Engineer: The target is a DUF2190 family protein from Alphaproteobacteria, and the binder is an antibody Fv. Residues are numbered sequentially along each chain shown, not by an antibody scheme.

Target: MKTYVQPGERITVTAAAAASAGDGVLIGNLFGVAFGDAEIGDSLTLATTGVYTMPKVSTDAFTVGAVAFWDDSNGVVTTDDDTGSNARIGLAVTAAGNPSASVNVRLDG

Starting design: VH: QVQLVQSGAEVKKPGSSVKVSCKASGGSIRRRAISWVRQAPGQGLEWMGGIFLVIDFINYAQKFQGRVTITADESTSTAYMELSSLRSEDTAVYYCARSKGFKIGLGFWGQGTLVTVSS VL: DIVMTQSPDSLAVSLGERATINCKSSQSLLNEVTEISYLAWYQQKPGQPPKLLIYWASTRASGVPDRFSGSGSGTDFTLTISSLQAEDVAVYYCQQEFSDLLTFGQGTKVEIK

In silico complex, binder last:
């Protein structure tokens, strides 16, 4: 197949900002979880699929199957789409109550 | 690179309070959790609590609940830990530490603040 | 609270030999959904703050020499120094971040035999 490049589960980009392993990274509409540390200008591999434990707005409660949105300005998961400003990144796969620090998110890919 | 600079050593009487500051330079304290960890002379590390400003989350170890208050001032990039009703066993070095990232450990540590509680 | 228990309390090892430190948690640190165990290792030299060595049980932090490795999952974890060097004389701590209430092991002192 002449148009196939790769599976797309892991995408390497140029880091636009410093990142630590496990950080959520949004580039346009591409969302992934950083595989390792990177400085600005480095190659950065993002996981675009899978389930990840991510920081969430502490008072937001998630049920299993709830939509997870990314607040990119704060670098956290929220239940709030912010009238379209927060990108949908996936679904919660475990319940996360109010208050709690984290939610397990399956990325849409 | 983020650096954490703590306030200086203090000598306190039993029953008083101490407030230790932790100023982050080279970065904001909003997006990473700041923890407070103490170490009594010759003893191990003891987590006291932490603050994670961006998710609006503050948490305390049960042992210190009711005696410790952790706050932060984003405008000065400074976190604070206040321990009240001091006792001689509270004599320790108090560290602030900033997480490297979410659930990947405490990557950056202040120099420590010696608090001595003497009768 | 999750109790973290290290063994041994102290360890004397000849230069160039292997040092092994064990850490056991009172409950599993494994997130079964992500398959990550939230366990970190720290090194503390006298008069210094701790330094992060390992996170997620087995991932080395940036700048940490290859002779340091972590292994284990769930409740049983090991830090290995494959060839002990003089600069590795320190106290080593495990620490869990599975809970929102962090806890440390009691520490293991490593010395040159």
């Amino acid at each position: 197949m002449k148009t196939y490049v790769q599976p797309g589960e892991r995408i390497t980009v140029t880091a636009a900002a410093a990142a630590s392993a496990g950080d959520g990274v949004l580039i346009g509409n591409l969302f992934g979880v950083a595989f390792g540390d990177a400085e600005i200008g480095d190659s950065l591999t993002l996981a675009t699929t899978g389930v990840y434990t991510m920081p969430k707005v502490s008072t937001d409660a998630f049920t299993v199957g709830a939509v997870a949105f990314w607040d990119d300005s704060n670098g956290v998961v929220t239940t709030d789409d912010d009238t379209g400003s927060n990108a949908r990144i996936g679904l919660a796969v475990t319940a996360a109550g109010n208050p709690s620090a984290s939610v397990n998110v399956r990325l849409d890919g | 690179q983020v650096q954490l600079v703590q306030s200086g050593a203090e000598v306190k009487k039993p029953g008083s309070s101490v407030k230790v500051s932790c100023k982050a330079s080279g970065g904001s304290i909003r997006r990473r959790a700041i923890s407070w960890v103490r170490q009594a002379p010759g003893q191990g590390l003891e987590w006291m609590g932490g603050i994670f400003l961006v998710i609006d989350f503050i948490n305390y170890a049960q042992k210190f609940q009711g005696r410790v208050t952790i706050t932060a001032d984003e405008s000065t990039s400074t976190a604070y830990m206040e321990l009240s009703s001091l006792r001689s066993e509270d004599t320790a070095v108090y560290y602030c530490a900033r997480s490297k990232g979410f659930k990947i450990g405490l990557g950056f540590w202040g120099q420590g603040t010696l608090v001595t509680v003497s009768s | 609270d999750i109790v973290m228990t290290q063994s041994p309390d102290s360890l004397a090892v000849s230069l160039g030999e292997r040092a092994t430190i064990n850490c056991k948690s009172s409950q599993s640190l494994l997130n079964e959904v992500t398959e990550i165990s939230y366990l970190a290792w720290y090194q503390q030299k006298p008069g210094q703050p701790p330094k992060l060595l390992i996170y997620w049980a087995s991932t080395r932090a940036s700048g940490v020499p290859d002779r340091f490795s972590g292994s284990g999952s769930g409740t049983d974890f090991t830090l290995t120094i494959s060839s002990l060097q003089a600069e590795d004389v320190a106290v080593y701590y495990c620490q869990q971040e599975f809970s929102d209430l962090l806890t440390f092991g009691q520490g293991t002192k490593v010395e040159i035999k």

How does the starting design sit?

Analyst: Both chains contact a surface of strands and loops. What is reported here is computed, structures and shifts in binding alike; none of it is measured.

In the model, H:Arg32 forms a salt bridge with target Asp23, and H:Lys100 forms another with target Asp37. H:Arg30 and H:Arg31 reach the polar loop around target Asp72 to Asn74. Between these charged contacts lies a greasier strip, where H:Phe52, H:Ile55, H:Phe57 and H:Phe102 cover target residues such as Pro55, Val76 and Ala101. The light chain adds L:Asn31, L:Val33, L:Thr34 and L:Tyr38 near target Val51 to Thr53, with L:Tyr55 and L:Trp56 against target Ala21.

Engineer: The first candidate is H:p.Phe102Tyr/L:p.Tyr38Gly. What do those residues do beforehand?

Analyst: H:Phe102 packs against target Thr53, Met54, Pro55, Ala101 and Ser102, while L:Tyr38 hydrogen-bonds to target Thr53. With both replaced, the candidate is expected to be a weaker binder than the starting design, which stays the best design so far. H:Tyr102 keeps most of the packing and gains a hydrogen bond to target Ser102, but L:Gly38 makes no steady contact. The lost side chain at L:38 may contribute, though this pair can't show which change matters.

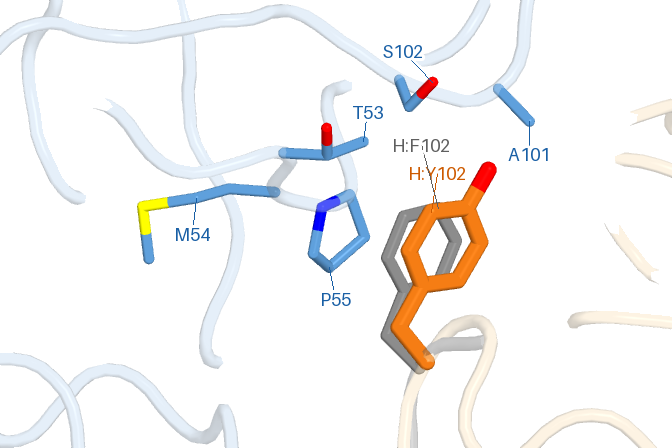
Close-up of H:p.Phe102Tyr in the double-change candidate, with the old side chain gray, the new one orange, and target Thr53, Met54, Pro55, Ala101 and Ser102 blue. In every panel, a dashed line is a polar contact in that particular model; the text follows the consensus of the predictions, so the two can differ.

Engineer: Then take H:p.Phe102Tyr by itself, with L:Tyr38 left in place.

Analyst: That isolates the heavy-chain change, with the same five target residues under the original ring. Predicted affinity falls here too. H:Tyr102 still packs on target Thr53, Pro55, Ala101 and Ser102 and again hydrogen-bonds to target Ser102, but its packing on target Met54 is gone. A likely reason is that the added hydroxyl is poorly suited to a mostly greasy patch, and the new hydrogen bond doesn't make up for it.

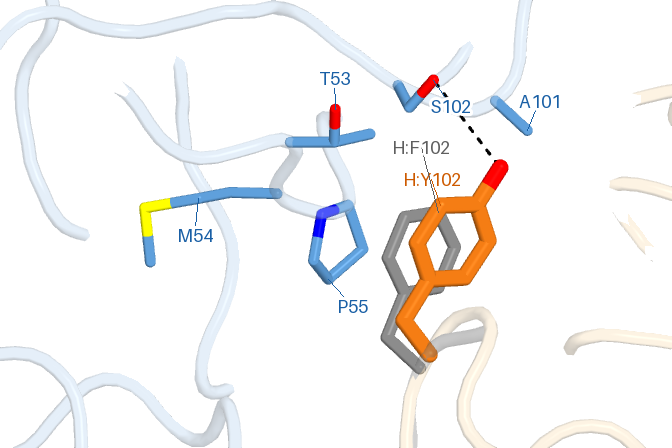
Close-up of H:p.Phe102Tyr as a single change, with target Thr53, Met54, Pro55, Ala101 and Ser102 drawn.

Engineer: What about H:p.Lys100Arg/H:p.Phe102Thr, again on the starting design?

Analyst: H:Lys100 has two roles: its backbone hydrogen-bonds to target Ser20, and its side chain pairs with target Asp37. H:Phe102 is the ring just discussed. Together, the changes are predicted to weaken binding. H:Arg100 keeps the salt bridge but loses the backbone hydrogen bond, and H:Thr102 touches only target Thr53. L:Asn31 also loses its hydrogen bonds to target Thr53 and Asn104. The much smaller side chain at H:102 probably leaves the greasy patch poorly covered, but the cost of the arginine can't be separated out.

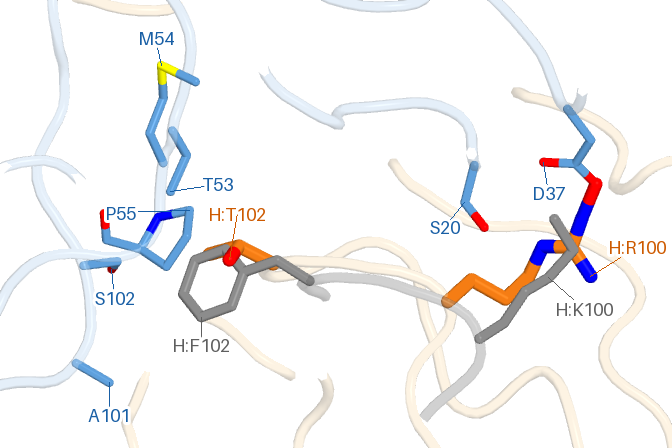
Close-up of H:p.Lys100Arg/H:p.Phe102Thr, with target Ser20, Asp37, Thr53, Met54, Pro55, Ala101 and Ser102 drawn.

Engineer: Next is a gentle trim, H:p.Ile55Val.

Analyst: H:Ile55 packs on target Lys56, Val57, Val76 and Ala101, and its backbone hydrogen-bonds with target Ser58. Even this small trim is predicted to impair binding. H:Val55 keeps the backbone hydrogen bonds and the packing on target Lys56 and Val76, and it picks up target Pro55, but it loses target Val57 and Ala101. The shorter side chain probably fills the site less well.

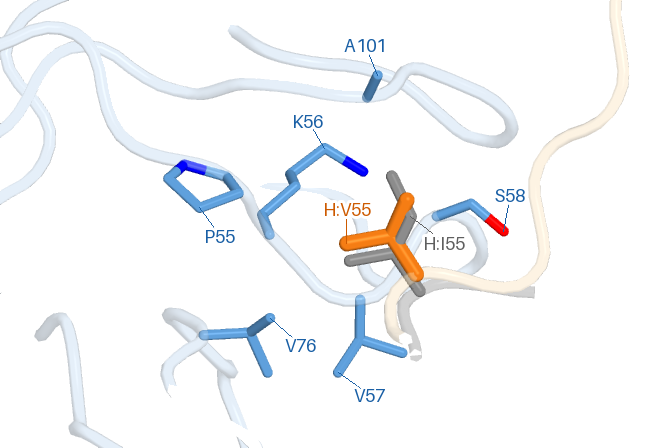
Close-up of H:p.Ile55Val, with target Pro55, Lys56, Val57, Ser58, Val76 and Ala101 drawn.

Engineer: And H:p.Ile55Lys at the same position?

Analyst: This swaps the same greasy side chain for a long, charged one. The candidate is expected to be a much weaker binder. The prediction doesn't settle on a reliable placement for it, so its new contacts can't be read. A positive charge among largely nonpolar neighbors, close to the target's own Lys56, is a plausible cause.

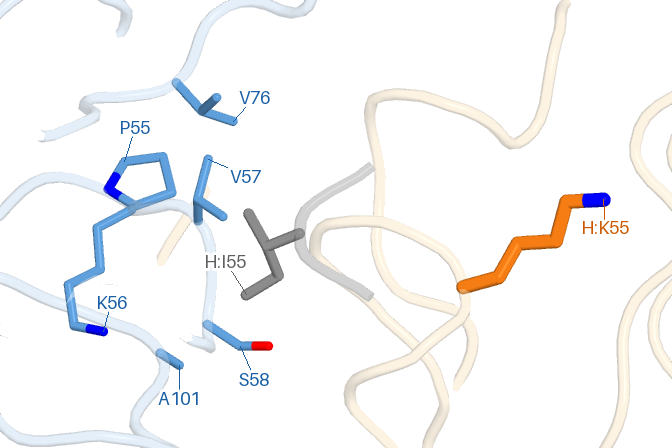
Close-up of H:p.Ile55Lys laid onto the earlier design's pose, with target Pro55, Lys56, Val57, Ser58, Val76 and Ala101 drawn.

Engineer: On the light chain, how does L:p.Asp100Asn do?

Analyst: L:Asp100 sits at the edge, only grazing target Ser100 and Ala101. Replacing it still lowers the predicted affinity. L:Asn100 brushes target Ala101 alone, and elsewhere L:Asn31 loses its hydrogen bond to target Asn104 while H:Lys103 loses its packing on target Thr53. The change removes a negative charge, but the contacts don't clearly explain why that matters.

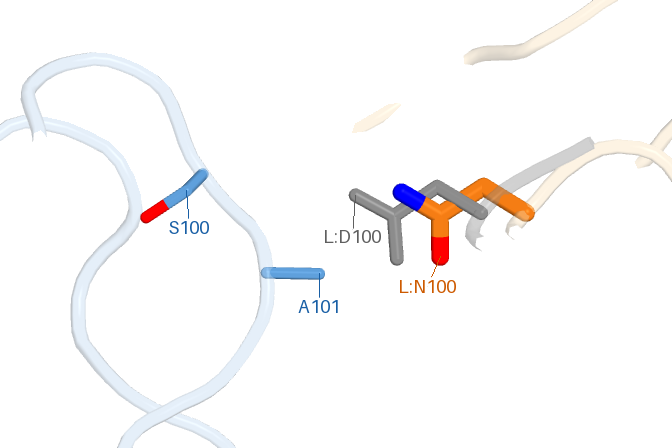
Close-up of L:p.Asp100Asn, with target Ser100 and Ala101 drawn.

Engineer: Now a pair, H:p.Asp56His/H:p.Phe102Ser.

Analyst: H:Asp56 holds target Ser58 through its backbone, and H:Phe102 covers the greasy patch. The pair is predicted to weaken binding. H:His56 keeps the backbone hydrogen bond, as a side-chain swap can allow, whereas H:Ser102 only skims the patch. Loss of the ring is the likelier problem, but the histidine isn't tested alone.

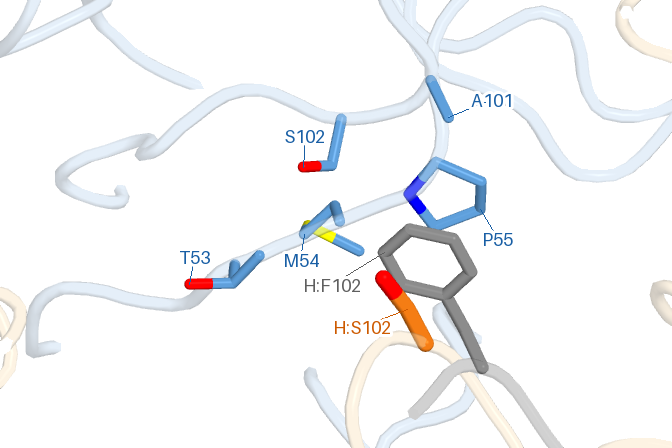
Close-up of H:p.Phe102Ser in the double-change candidate, with target Thr53, Met54, Pro55, Ala101 and Ser102 drawn.

Engineer: So what does H:p.Phe102Ser do without the histidine?

Analyst: It removes the same broad ring packing, with H:Asp56 unchanged. This candidate, too, is expected to be a weaker binder than the best design so far, still the starting one. H:Ser102 packs only on target Met54, and the hydrogen bond from the H:Lys100 backbone to target Ser20 disappears. A small polar side chain probably can't replace the aromatic surface. That makes the serine costly by itself, without clearing the histidine.

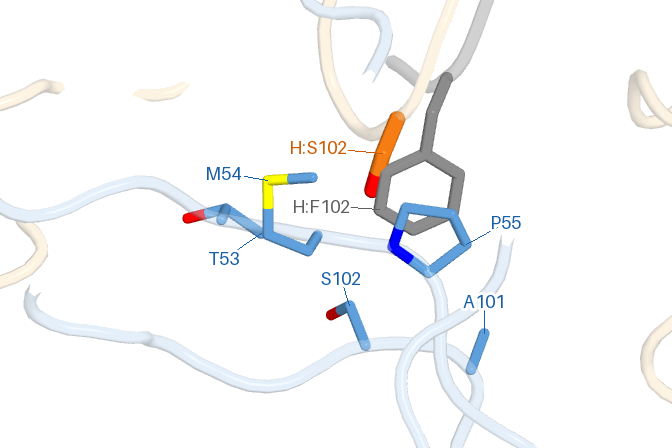
Close-up of H:p.Phe102Ser as a single change, with target Thr53, Met54, Pro55, Ala101 and Ser102 drawn.

Engineer: Consider L:p.Val33Tyr.

Analyst: L:Val33 packs on target Val51 only. The swap is predicted to strengthen binding, so L:Tyr33 is carried forward in the best design so far. The new side chain keeps target Val51 and adds target Val93 and Thr94. Its larger aromatic surface likely lets it cover more of the target.

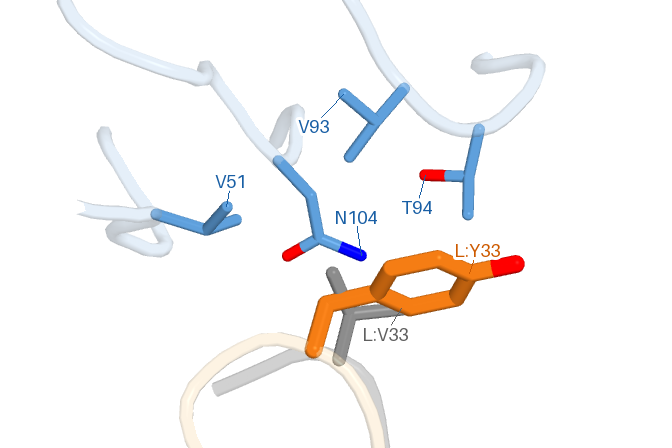
Close-up of L:p.Val33Tyr, with target Val51, Val93, Thr94 and Asn104 drawn.

Engineer: With L:Tyr33 in place, try H:p.Asp56Gly/L:p.Tyr38Phe.

Analyst: H:Asp56 touches target Ser58 through its backbone, and L:Tyr38 hydrogen-bonds to target Thr53. Predicted affinity rises, and both changes are kept. H:Gly56 retains the backbone hydrogen bond, while L:Phe38 packs on target Thr53 instead of hydrogen-bonding to it. Perhaps neither lost side-chain group was doing much for binding, but the gain belongs to the pair and can't be divided.

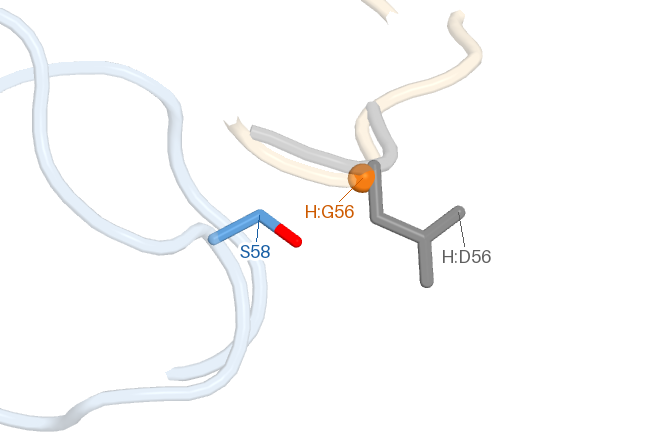
Close-up of H:p.Asp56Gly, with target Ser58 drawn.

Engineer: On that design, what follows from L:p.Tyr33Met/L:p.Tyr55Phe?

Analyst: L:Tyr33 packs on target Val51, Val93 and Thr94, and L:Tyr55 just brushes target Ala21 and Asp37. Binding is predicted to be much weaker. L:Met33 holds target Val93 and Thr94 but drops Val51, and L:Phe55 has no steady contact. Losing the aromatic ring at L:33 may hurt, though L:Tyr55 could matter as well.

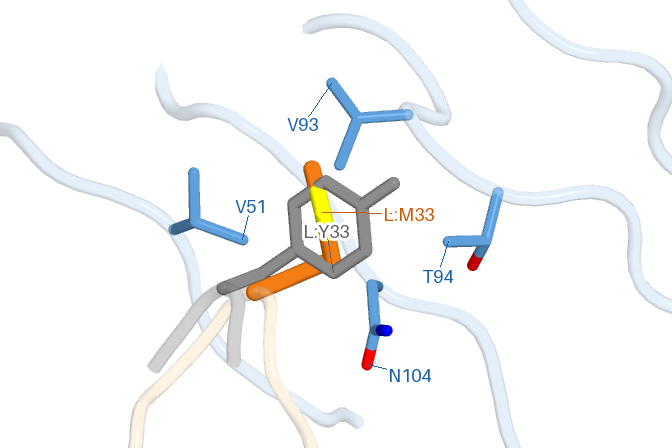
Close-up of L:p.Tyr33Met, with target Val51, Val93, Thr94 and Asn104 drawn.

Engineer: H:p.Gly101Lys puts a long side chain beside H:Lys100. What happens?

Analyst: H:Gly101 only grazes target Ser20. The lysine is predicted to impair binding severely. It packs on target Ala21, but the salt bridges from H:Arg32 to target Asp23 and from H:Lys100 to target Asp37 both vanish, as does the H:Lys100 backbone hydrogen bond to target Ser20. Added bulk and charge probably disturb the neighboring contacts.

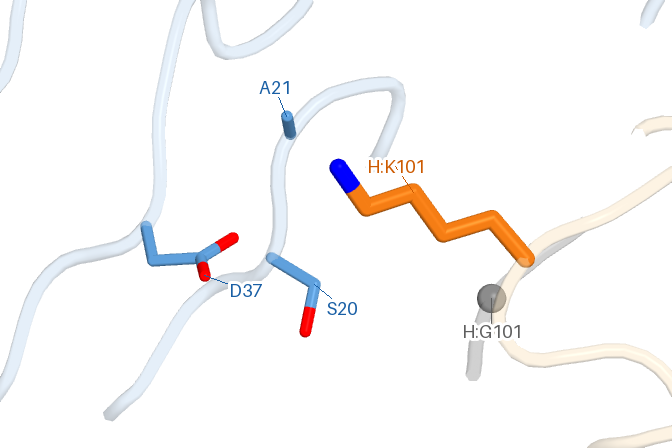
Close-up of H:p.Gly101Lys, with target Ser20, Ala21 and Asp37 drawn.

Engineer: And H:p.Arg31Lys/H:p.Lys103Tyr?

Analyst: H:Arg31 packs on target Asn74, and its side chain hydrogen-bonds to the backbone of target Ser73; H:Lys103 packs on target Thr53. A much weaker binder is expected. Yet H:Lys31 keeps both contacts, and H:Tyr103 keeps target Thr53 while adding packing and a hydrogen bond to target Ser102. The listed contacts don't explain the drop, nor can it be assigned to either change.

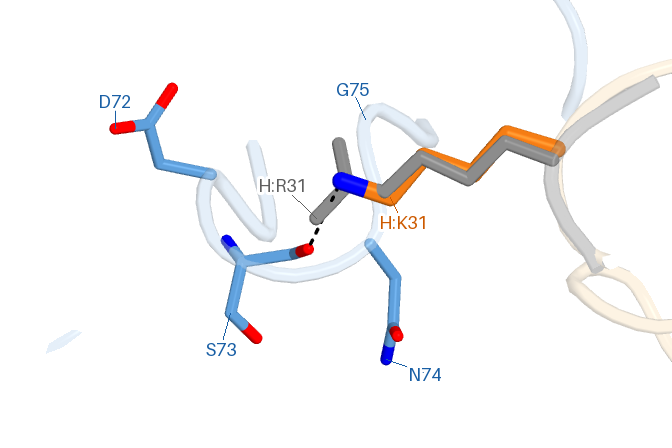
Close-up of H:p.Arg31Lys, with target Asp72, Ser73, Asn74 and Gly75 drawn.

Engineer: How about trimming H:54, with H:p.Val54Ala?

Analyst: H:Val54 packs on target Asn74 and Val76. Despite the smaller side chain, the candidate is expected to be a stronger binder, and H:Ala54 joins the best design so far. The alanine barely meets those two residues, but H:Ile55 now packs on target Pro55 and H:Phe102 on target Ala101. Less bulk at H:54 may let its neighbors settle more closely.

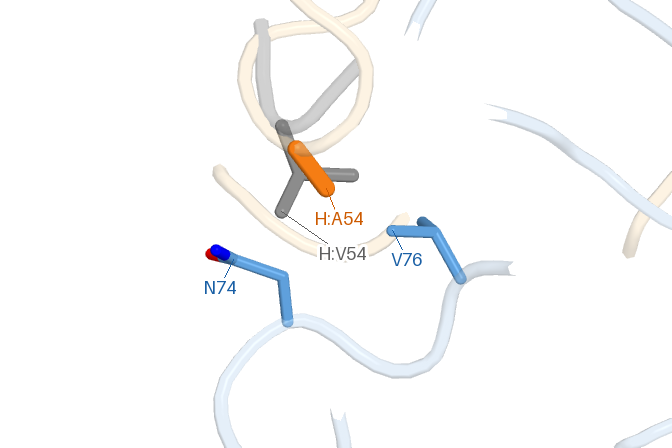
Close-up of H:p.Val54Ala, with target Asn74 and Val76 drawn.

Engineer: Against that design, what does H:p.Arg32Ile do?

Analyst: H:Arg32 hydrogen-bonds to target Ser20 and forms the salt bridge with target Asp23. Predicted affinity falls sharply. H:Ile32 makes no steady contact, and H:Phe102 loses its packing on target Ala101. An uncharged side chain can't pair with the aspartate, which likely accounts for much of the loss.

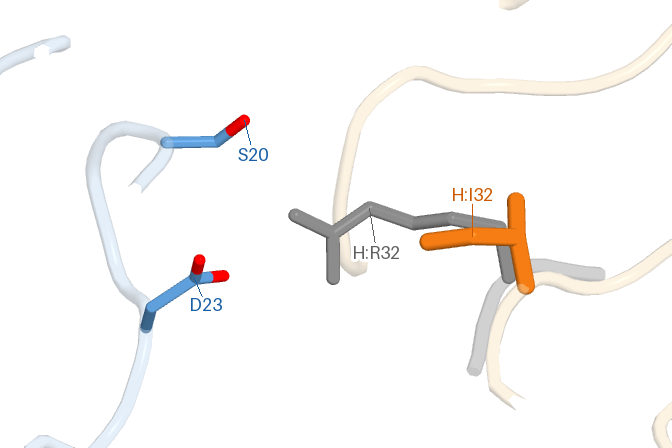
Close-up of H:p.Arg32Ile, with target Ser20 and Asp23 drawn.

Engineer: And H:p.Phe57Thr?

Analyst: H:Phe57 packs on target Ser58, Pro99, Ser100 and Ala101. The threonine is predicted to weaken binding. It only grazes target Ser58, and H:Phe102 loses packing on target Thr53 and Ala101. The smaller side chain probably gives up too much aromatic surface.

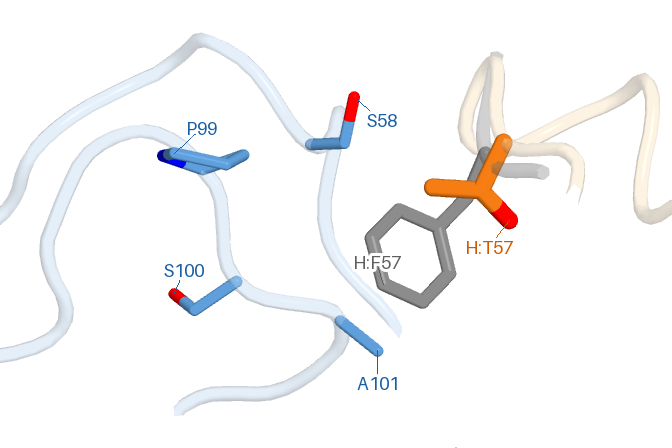
Close-up of H:p.Phe57Thr, with target Ser58, Pro99, Ser100 and Ala101 drawn.

Engineer: Which design ends up best overall?

Analyst: The one carrying H:p.Val54Ala/H:p.Asp56Gly/L:p.Val33Tyr/L:p.Tyr38Phe. It is predicted to bind much more strongly than the starting design, and its modelled interface is confident.

Final design: VH: QVQLVQSGAEVKKPGSSVKVSCKASGGSIRRRAISWVRQAPGQGLEWMGGIFLAIGFINYAQKFQGRVTITADESTSTAYMELSSLRSEDTAVYYCARSKGFKIGLGFWGQGTLVTVSS VL: DIVMTQSPDSLAVSLGERATINCKSSQSLLNEYTEISFLAWYQQKPGQPPKLLIYWASTRASGVPDRFSGSGSGTDFTLTISSLQAEDVAVYYCQQEFSDLLTFGQGTKVEIK

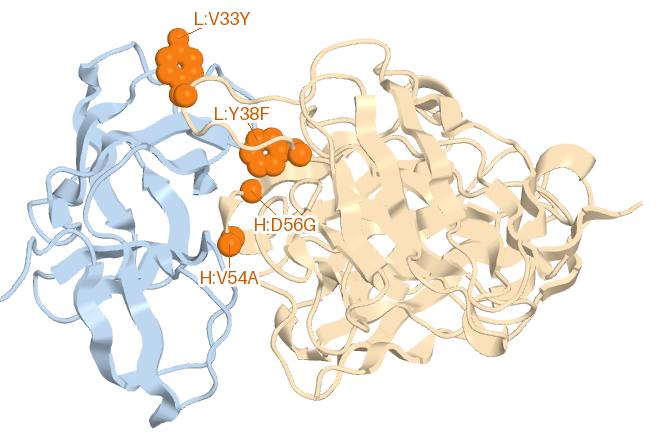
The whole final complex, with the target pale blue, the binder pale orange, and the side chains that differ from the start shown as orange spheres.

Engineer: So what does this target want from a binder?

Analyst: The predictions favor a greasy center flanked by positive charge. At H:102 they favor phenylalanine: tyrosine and serine each look weaker alone, and threonine does in a pair. H:55 favors isoleucine over valine and, far more strongly, over lysine. H:57 favors phenylalanine over threonine.

Around that center, H:Arg32 answers target Asp23, and losing its charge looks very costly. H:Lys100 pairs with target Asp37, though its replacement is tested only alongside another change. Small residues are favored beside these anchors: glycine rather than lysine at H:101, and alanine rather than valine at H:54.

On the light chain, tyrosine at L:33 is favored over valine; methionine looks poor there, but only in a pair. Aspartate at L:100 is favored over asparagine, for reasons the contacts leave unclear. Glycine at H:56 with phenylalanine at L:38 is favored as a pair, while changing H:31 and H:103 together is best avoided.

In short, the predictions favor keeping broad, greasy side chains over the center, keeping arginine opposite target Asp23, and avoiding added charge or bulk where the fit is already close.